Editing a minibinder against an Acinetobacter DUF1488 protein

A lone tyrosine stands out among the acidic side chains and threonines of a mostly helical site on the target, a DUF1488 family protein from Acinetobacter. The binder is an 82-residue miniprotein. All structures and effects described here are computational predictions, judged at the interface, and none is measured.

Target sequence: MKIKEQFFVVKNLTTGQFVCNVGSEKHKAAFTRLLTSAKCFQTFECAGDAIDTIRVFFTSKETEAARADDDSEYYIKDAQQNYEKFAKNLVICKLTRTHSISKGVEQ

Starting binder sequence: MSKEEVKRMLERLERLIKRVEEIQAKGGRDLTANINLLKKIKKDLEQGKIKVKNVKRIAERLKDVMKRNPELTKLFDEFLSQ

Folding the sequences together gives this model.
């Protein structure tokens, strides 16, 4: 007997990694190369919201680099490069999870 | 850098924030993170911690963040055109 479920995952096309934790204002989004560790979203819309959250996080880091008392071109450029690497090229992929069960082994 | 330039940008940001809040209130998407970032930018500009030119540059990045919502894209295009 086979049962199939569909989920959505977020893939970074620049790095080839999947989002495994969306992150927050204080914590960086986390990525993994392992599809089995990727965060599964129930809907396309939820995966889209995660992309928006990740992009806002990396934009906030550019904002911090742009503060007047820390207005260094090096820090601004570094924040921009991080956005390009981790936030710019995010796509939503459909994941199909197939469940099957063996016939059983008598004990 | 002038006080008039900063005051004008603060007024534009306040209007932008209200429009984004209205779009969220219609029951569309959760825009809390976007609204909070815009409010932080406005506060930093009020306190002189960032410059007007950096507000415009950051707003261009936010347009990229908003491109999944056509209403927000047009709103940010309008904001950036001035």
């Amino acid at each position: 007997m086979k049962i199939k479920e569909q989920f959505f995952v977020v893939k970074n096309l620049t790095t080839g990694q999947f989002v495994c934790n969306v992150g927050s204002e204080k914590h960086k989004a986390a990525f993994t190369r392992l599809l089995t560790s990727a965060k599964c979203f129930q809907t396309f819309e939820c995966a889209g919201d995660a992309i928006d959250t990740i992009r806002v996080f990396f934009t906030s880091k550019e904002t911090e680099a742009a503060r007047a008392d820390d207005d260094s071109e090096y820090y601004i450029k570094d924040a921009q490069q991080n956005y390009e690497k981790f936030a710019k090229n995010l796509v939503i992929c459909k994941l199909t999870r197939t469940h099957s069960i063996s016939k059983g082994v008598e004990q | 850098m002038s006080k008039e330039e900063v005051k004008r940008m603060l007024e534009r940001l306040e209007r932008l924030i209200k429009r984004v809040e209205e779009i969220q209130a219609k029951g569309g998407r959760d825009l809390t993170a976007n609204i909070n970032l815009l409010k932080k930018i406005k506060k930093d500009l009020e306190q002189g911690k960032i410059k007007v030119k950096n507000v415009k540059r950051i707003a261009e990045r936010l347009k990229d963040v908003m491109k999944r919502n056509p209403e927000l894209t047009k709103l940010f295009d309008e904001f950036l055109s001035q």

Each trial edits the reference, meaning the best binder so far, and is compared with it. The starting design is the first reference.

Trial 1. Binder D44, in helix 2, forms a salt bridge with target R67. What does D44F do?

Result: The edit is predicted to be very helpful and enters the reference. F44 lies against target T63, E64 and R67, while binder K40 gains a hydrogen bond to target S60. Covering the carbon-rich parts of these polar side chains with a ring is probably worth more than an exposed charge pair.

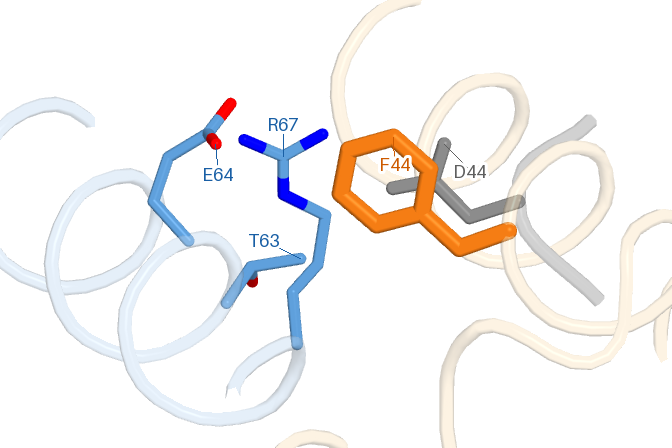
D44F, with the old side chain in gray, the new one in orange, and target T63, E64 and R67 in blue. Only one of the repeated predictions is pictured each time, with dashes for its possible hydrogen bonds; the text follows the consensus of the predictions, so the two can differ.

Trial 2. Binder K67 sits in a loop near the like charge of target R55. Does K67R make a difference?

Result: It is predicted to be harmless, with no real gain, so the reference keeps lysine. The arginine hydrogen-bonds to the backbone of target K88 but stays near R55, presumably leaving the repulsion unrelieved.

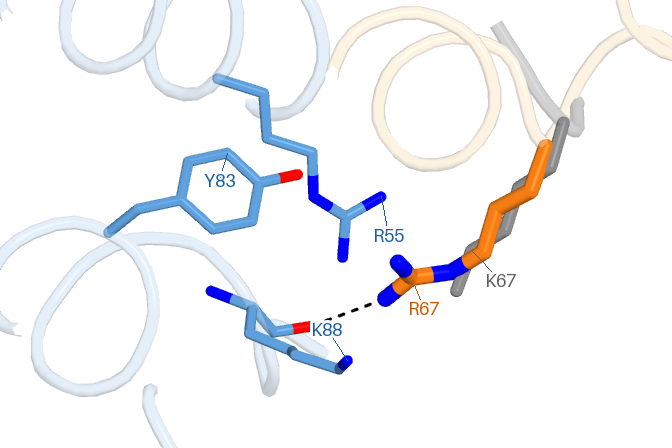
K67R beside target R55, Y83 and K88.

Trial 3. Binder F44 covers target T63, E64 and R67. What follows from F44A?

Result: Alanine is predicted to be harmful, and F44 stays. A44 makes no lasting contact with the target. Since both alanine and aspartate trail phenylalanine, the ring itself seems to contribute, beyond any effect of removing the acid.

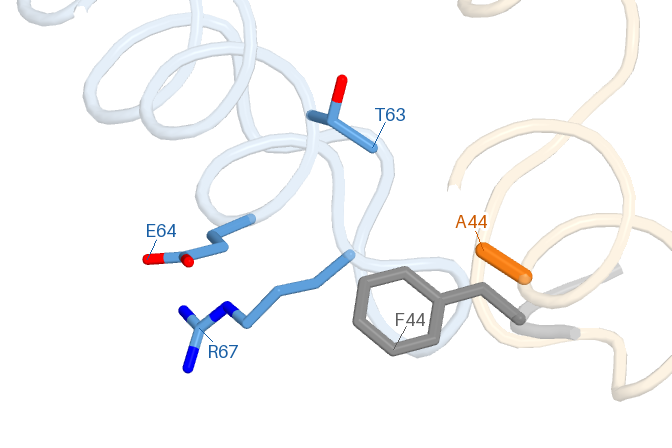
F44A beside target T63, E64 and R67.

Trial 4. Binder V20, in helix 1, has no stable target contact. Binder R61, in helix 3, rests on target T59 and Y83 and pairs with E62 and E84. How do V20I and R61K fare together?

Result: The pair is predicted to be advantageous and is carried forward. I20 remains out of contact, and K61 keeps the arginine's partners except E84. Binder I41 now meets target T63, binder M66 meets target D52, and binder R68 gains a salt bridge to target D49. The interface may settle more closely, but neither edit can be credited alone.

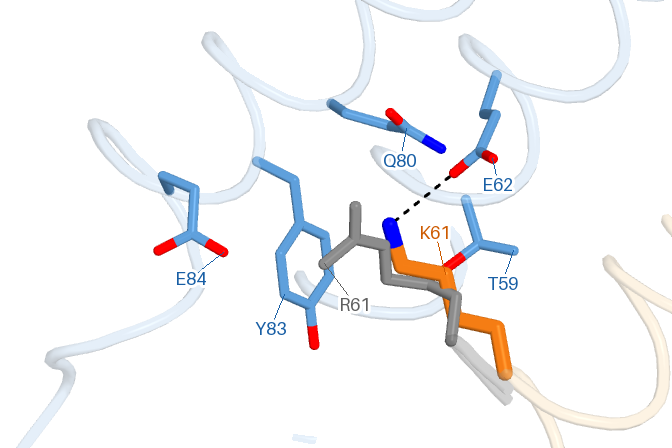
R61K among target T59, E62, Q80, Y83 and E84.

Trial 5. Binder loop residues D30 and L31 make no sustained contact with the target. What comes of D30S with L31Y?

Result: Together they are predicted to be helpful, and both join the reference. Neither new residue engages the target, so direct contacts do not explain the gain. Binder A33 reaches target F57 and binder N69 hydrogen-bonds to target D52, perhaps because the altered loop shifts how the binder sits.

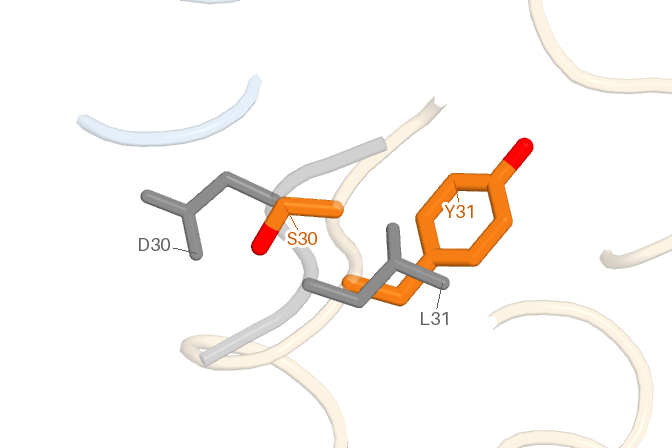
D30S and L31Y, with no target residue near enough to draw.

Trial 6. Binder K49, in a loop, shares a backbone-to-backbone hydrogen bond with target A68. Binder M66, in helix 3, leans on target D52. What happens with K49L and M66K?

Result: The combination is predicted to be very damaging and is dropped. L49 loses the backbone bond and only grazes target A66 and R67. K66 forms a salt bridge with target D52, but binder L37 leaves target V56. The new charge pair apparently cannot offset such losses, though either edit could be responsible.

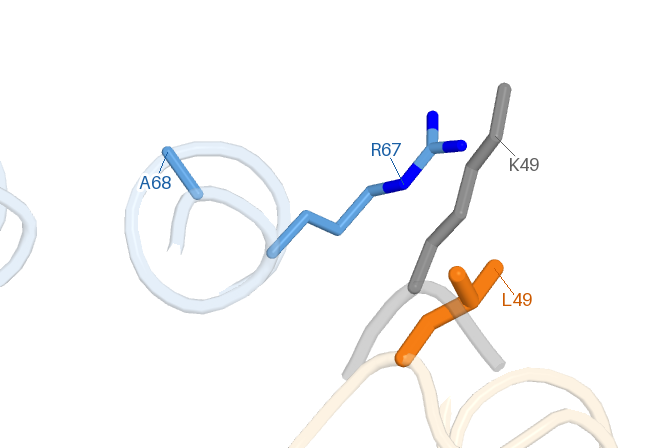
K49L beside target R67 and A68.

Trial 7. In helix 3, binder I58 touches target T63, and binder V65 touches target R55 and Y83. What is the effect of I58T with V65A?

Result: These edits are predicted to be very harmful, and the reference stands. T58 stays against target T63 and adds a hydrogen bond to it, while A65 keeps target R55 but loses Y83. Both edits remove nonpolar bulk, a plausible cost that cannot be divided between them.

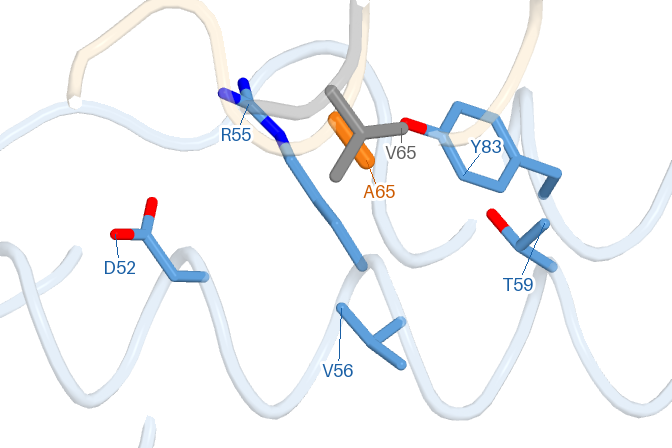
V65A among target D52, R55, V56, T59 and Y83.

Trial 8. Binder K49 bonds to the backbone of target A68, and its loop neighbor I50 rests on target A66. How does the design respond to K49V and I50K?

Result: The change is predicted to be highly damaging and is not kept. V49 lies against target R67 without the A68 bond, and K50 hydrogen-bonds to the backbone of target T63 and A66. Binder N54 loses target A66, and binder L62 loses target T59. The new polar contacts may be a poor exchange for the loop's earlier fit.

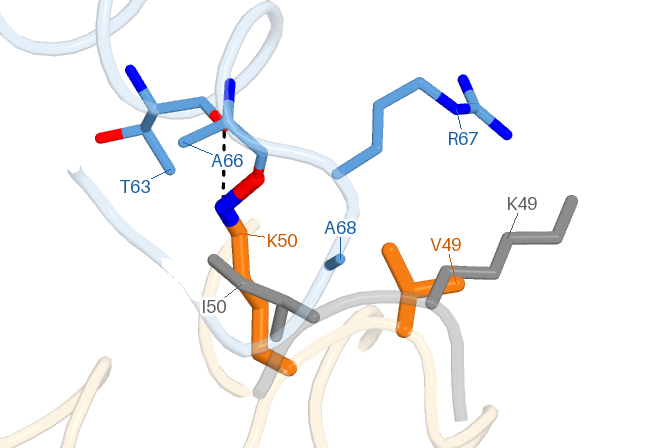
K49V and I50K beside target T63, A66, R67 and A68.

Trial 9. Binder loop residue R68 rests on target G48, hydrogen-bonds to its backbone, and pairs with target D49 and D52. Binder K49 has its backbone bond to target A68. What do K49Q and R68K do?

Result: They are predicted to be very harmful, so neither is retained. Q49 trades the A68 bond for packing and a hydrogen bond with target R67. K68 keeps only the salt bridge to target D52. Lysine's single amine probably cannot span the partners that arginine's broad tip reaches, although K49Q may share the blame.

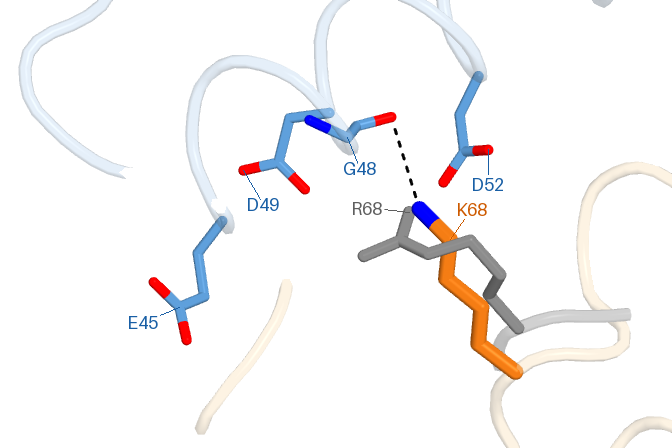
R68K beside target E45, G48, D49 and D52.

Trial 10. Binder K61 lies along target T59 and Y83 and forms a salt bridge with E62. How does K61N fare?

Result: On its own, this edit is predicted to be severely damaging, and K61 stays. N61 still touches target Y83, but loses T59 and offers E62 a hydrogen bond in place of the salt bridge. Binder A33 and L37 also part from target V56. The position seems to need the long stem and positive tip that lysine and arginine share.

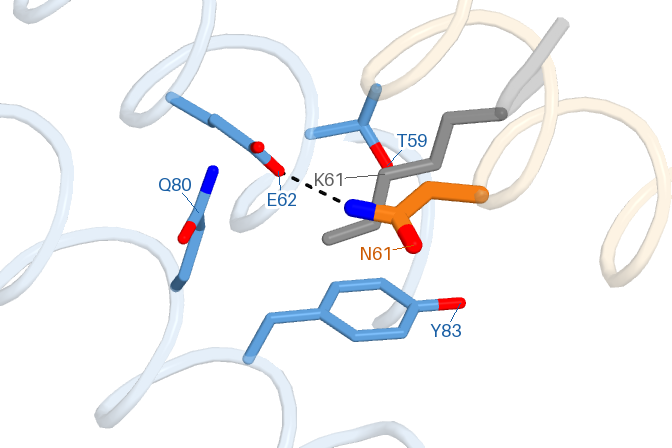
K61N among target T59, E62, Q80 and Y83.

Trial 11. Binder N54, in helix 3, touches target A66, while binder K61 spans target T59, E62 and Y83. What follows from N54S with K61L?

Result: The pair is predicted to be very harmful and is set aside. S54 has no lasting contact, L61 merely rests against target E62, and binder K49 loses its bond to target A68. Leucine's inability to pair with the acid fits the lesson of K61N, but N54S may also contribute.

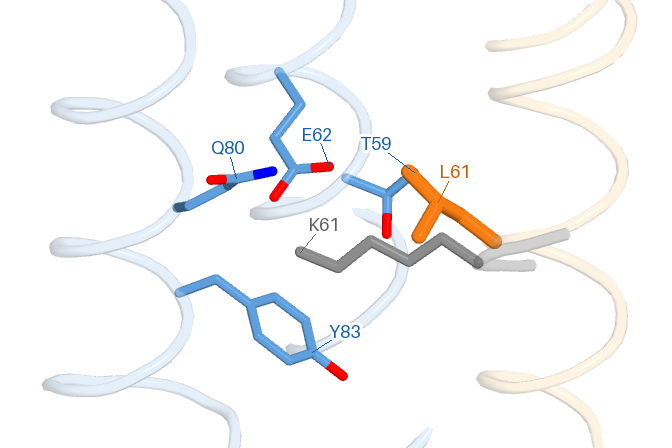
K61L among target T59, E62, Q80 and Y83.

Trial 12. Binder L37, in helix 2, nestles among target V56, T59, S60 and T63. What does L37R bring?

Result: Arginine is predicted to be damaging, so leucine remains. R37 forms a salt bridge with target E25 and hydrogen-bonds to T59, T63 and the backbone of V56. However, binder I41 and F44 both lose target T63. The long, charged side chain appears to win its polar contacts at the expense of its neighbors' packing.

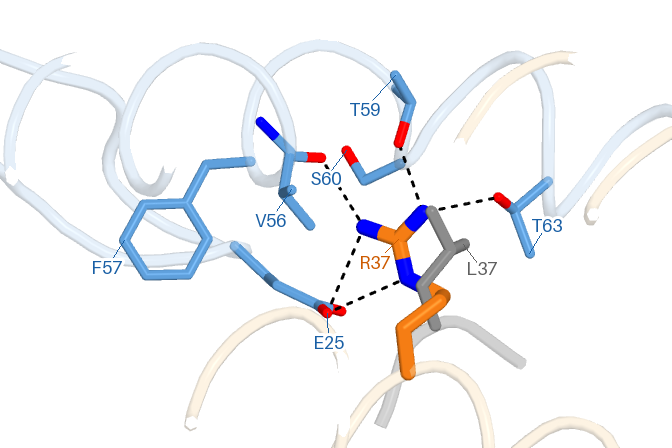
L37R among target E25, V56, F57, T59, S60 and T63.

Trial 13. Binder K40, in helix 2, pairs with target E25 and E64 and hydrogen-bonds to S60. What is the effect of K40L?

Result: The edit is predicted to be harmful and is discarded. L40 only brushes target T63 and E64. Leucine has neither a charge for the acids nor a side-chain donor for the serine, which likely accounts for the loss.

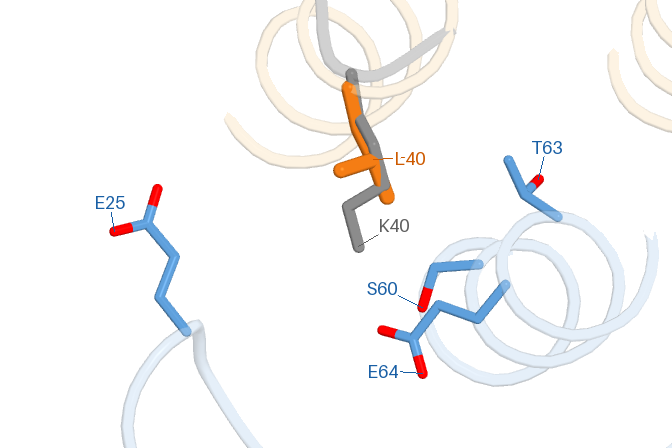
K40L beside target E25, S60, T63 and E64.

Trial 14. Binder I50 touches target A66, and binder K61 contacts target T59, E62 and Y83. What happens when I50F accompanies K61N?

Result: This combination is predicted to be highly damaging, leaving the reference unchanged. F50 spreads over target T63, A66 and R67. N61 touches both target T59 and Y83 this time, but again has only a hydrogen bond to E62. K61N alone carries a large cost, so the outcome says little against F50, except that it brings no rescue.

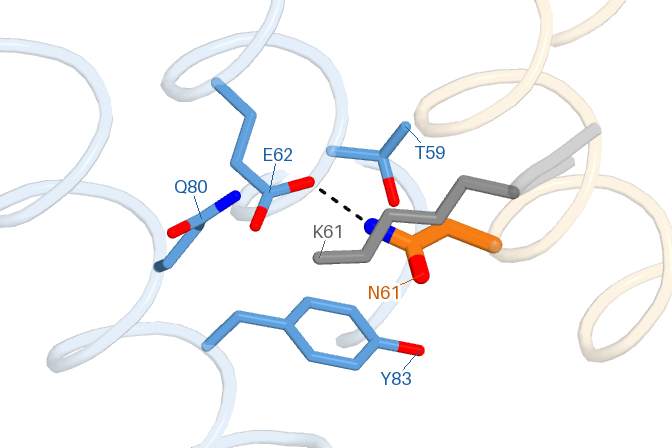
K61N with target T59, E62, Q80 and Y83 around it.

Trial 15. Binder K49 holds the backbone of target A68, and binder M66 lies against target D52. How do K49D and M66L fare?

Result: They are predicted to be harmful and are not adopted. The new aspartate keeps the backbone bond and adds a salt bridge to target R67, whereas L66 falls out of contact. Binder K40 also loses target E25. The preserved backbone bond may be why the setback is milder than in the other trials at position 49, though the accompanying edits differ.

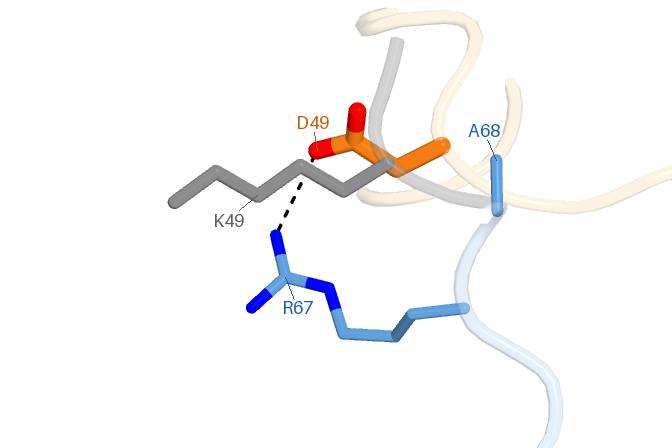
K49D beside target R67 and A68.

Trial 16. Binder I58 rests on target T63, and binder R68 engages target G48, D49 and D52. What comes of I58V with R68W?

Result: Together they are predicted to be very damaging, and both are dropped. The shorter V58 scarcely reaches target T59 and T63. W68 lies on target D52 and hydrogen-bonds to it, but the salt bridges and the hold on G48 disappear. Reduced packing and lost charge are both plausible causes.

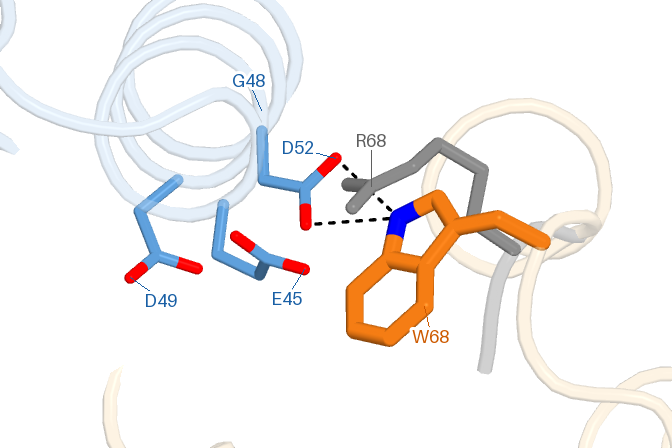
R68W beside target E45, G48, D49 and D52.

Trial 17. Binder R57, in helix 3, forms a salt bridge with target E62, and binder V65 sits against target R55 and Y83. What do R57Y and V65N do?

Result: The edits are predicted to be severely harmful, and the reference holds. Y57 packs and hydrogen-bonds with target E62 and Q80, while N65 keeps target R55 and hydrogen-bonds to T59 and Y83. Binder L37 loses target V56 and T63. Interface hydrogen bonds replace bonds to water, so they may gain too little to repay the lost salt bridge and packing.

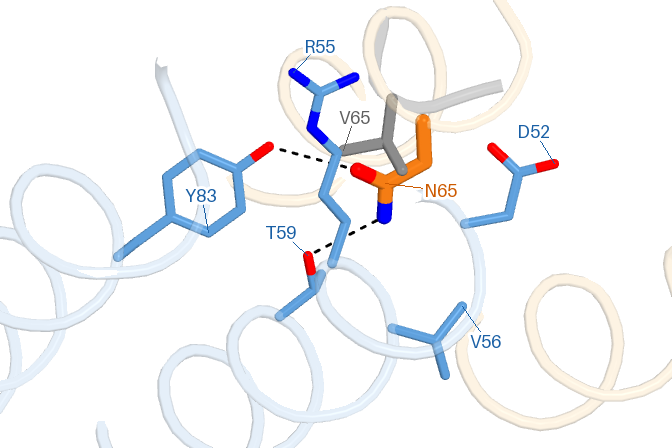
V65N among target D52, R55, V56, T59 and Y83.

Trial 18. Binder K40 engages target E25, S60 and E64, while binder G48, in a loop, just skims target A68. What follows from K40E with G48M?

Result: The pair is predicted to be highly damaging and is rejected. E40 puts a negative charge near target E64, and M48 finds no stable partner. Turning attraction into repulsion would explain a larger loss than with K40L, although replacing a flexible loop glycine may matter too.

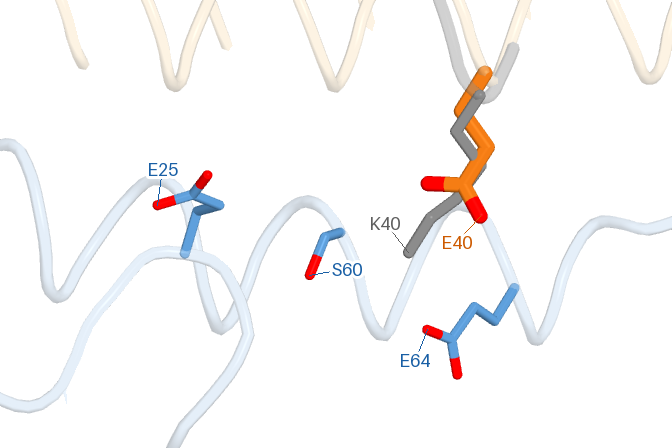
K40E beside target E25, S60 and E64.

The best design overall is the reference from trial 5, carrying V20I, D30S, L31Y, D44F and R61K. Together these edits are predicted to be highly advantageous over the start, and the interface is modelled with confidence.

Final binder sequence: MSKEEVKRMLERLERLIKRIEEIQAKGGRSYTANINLLKKIKKFLEQGKIKVKNVKRIAEKLKDVMKRNPELTKLFDEFLSQ

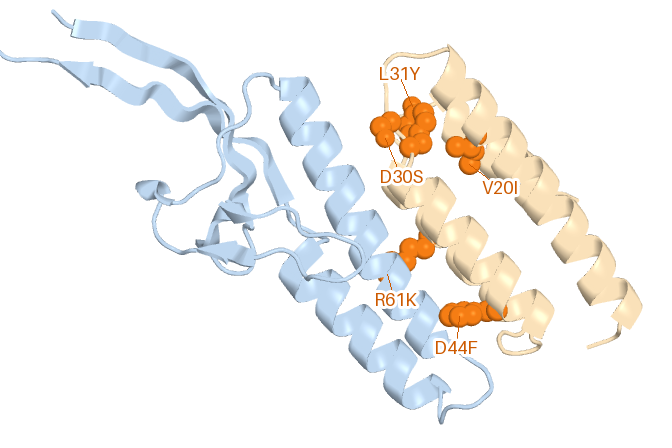
The final complex, with the target in pale blue, the binder in pale orange, and side chains that differ from the start as orange spheres.

The predictions favor a binder with nonpolar packing flanked by positive charges. On helix 2, they favor leucine at 37 against target V56, T59, S60 and T63, phenylalanine at 44 over target T63 and R67, and lysine at 40 between target E25 and E64. On helix 3, position 61 calls for a long, positive side chain that lies along target T59 and Y83 and pairs with E62.

With less certainty, because the evidence comes from paired edits, they favor nonpolar I58 and V65 on the binder, arginine at 68 facing target D49 and D52, and a loop that keeps position 49 bonded to the backbone of target A68. They disfavor removing the charge at binder position 40 or 61, shrinking the packing side chains, and adding polar contacts that displace existing packing.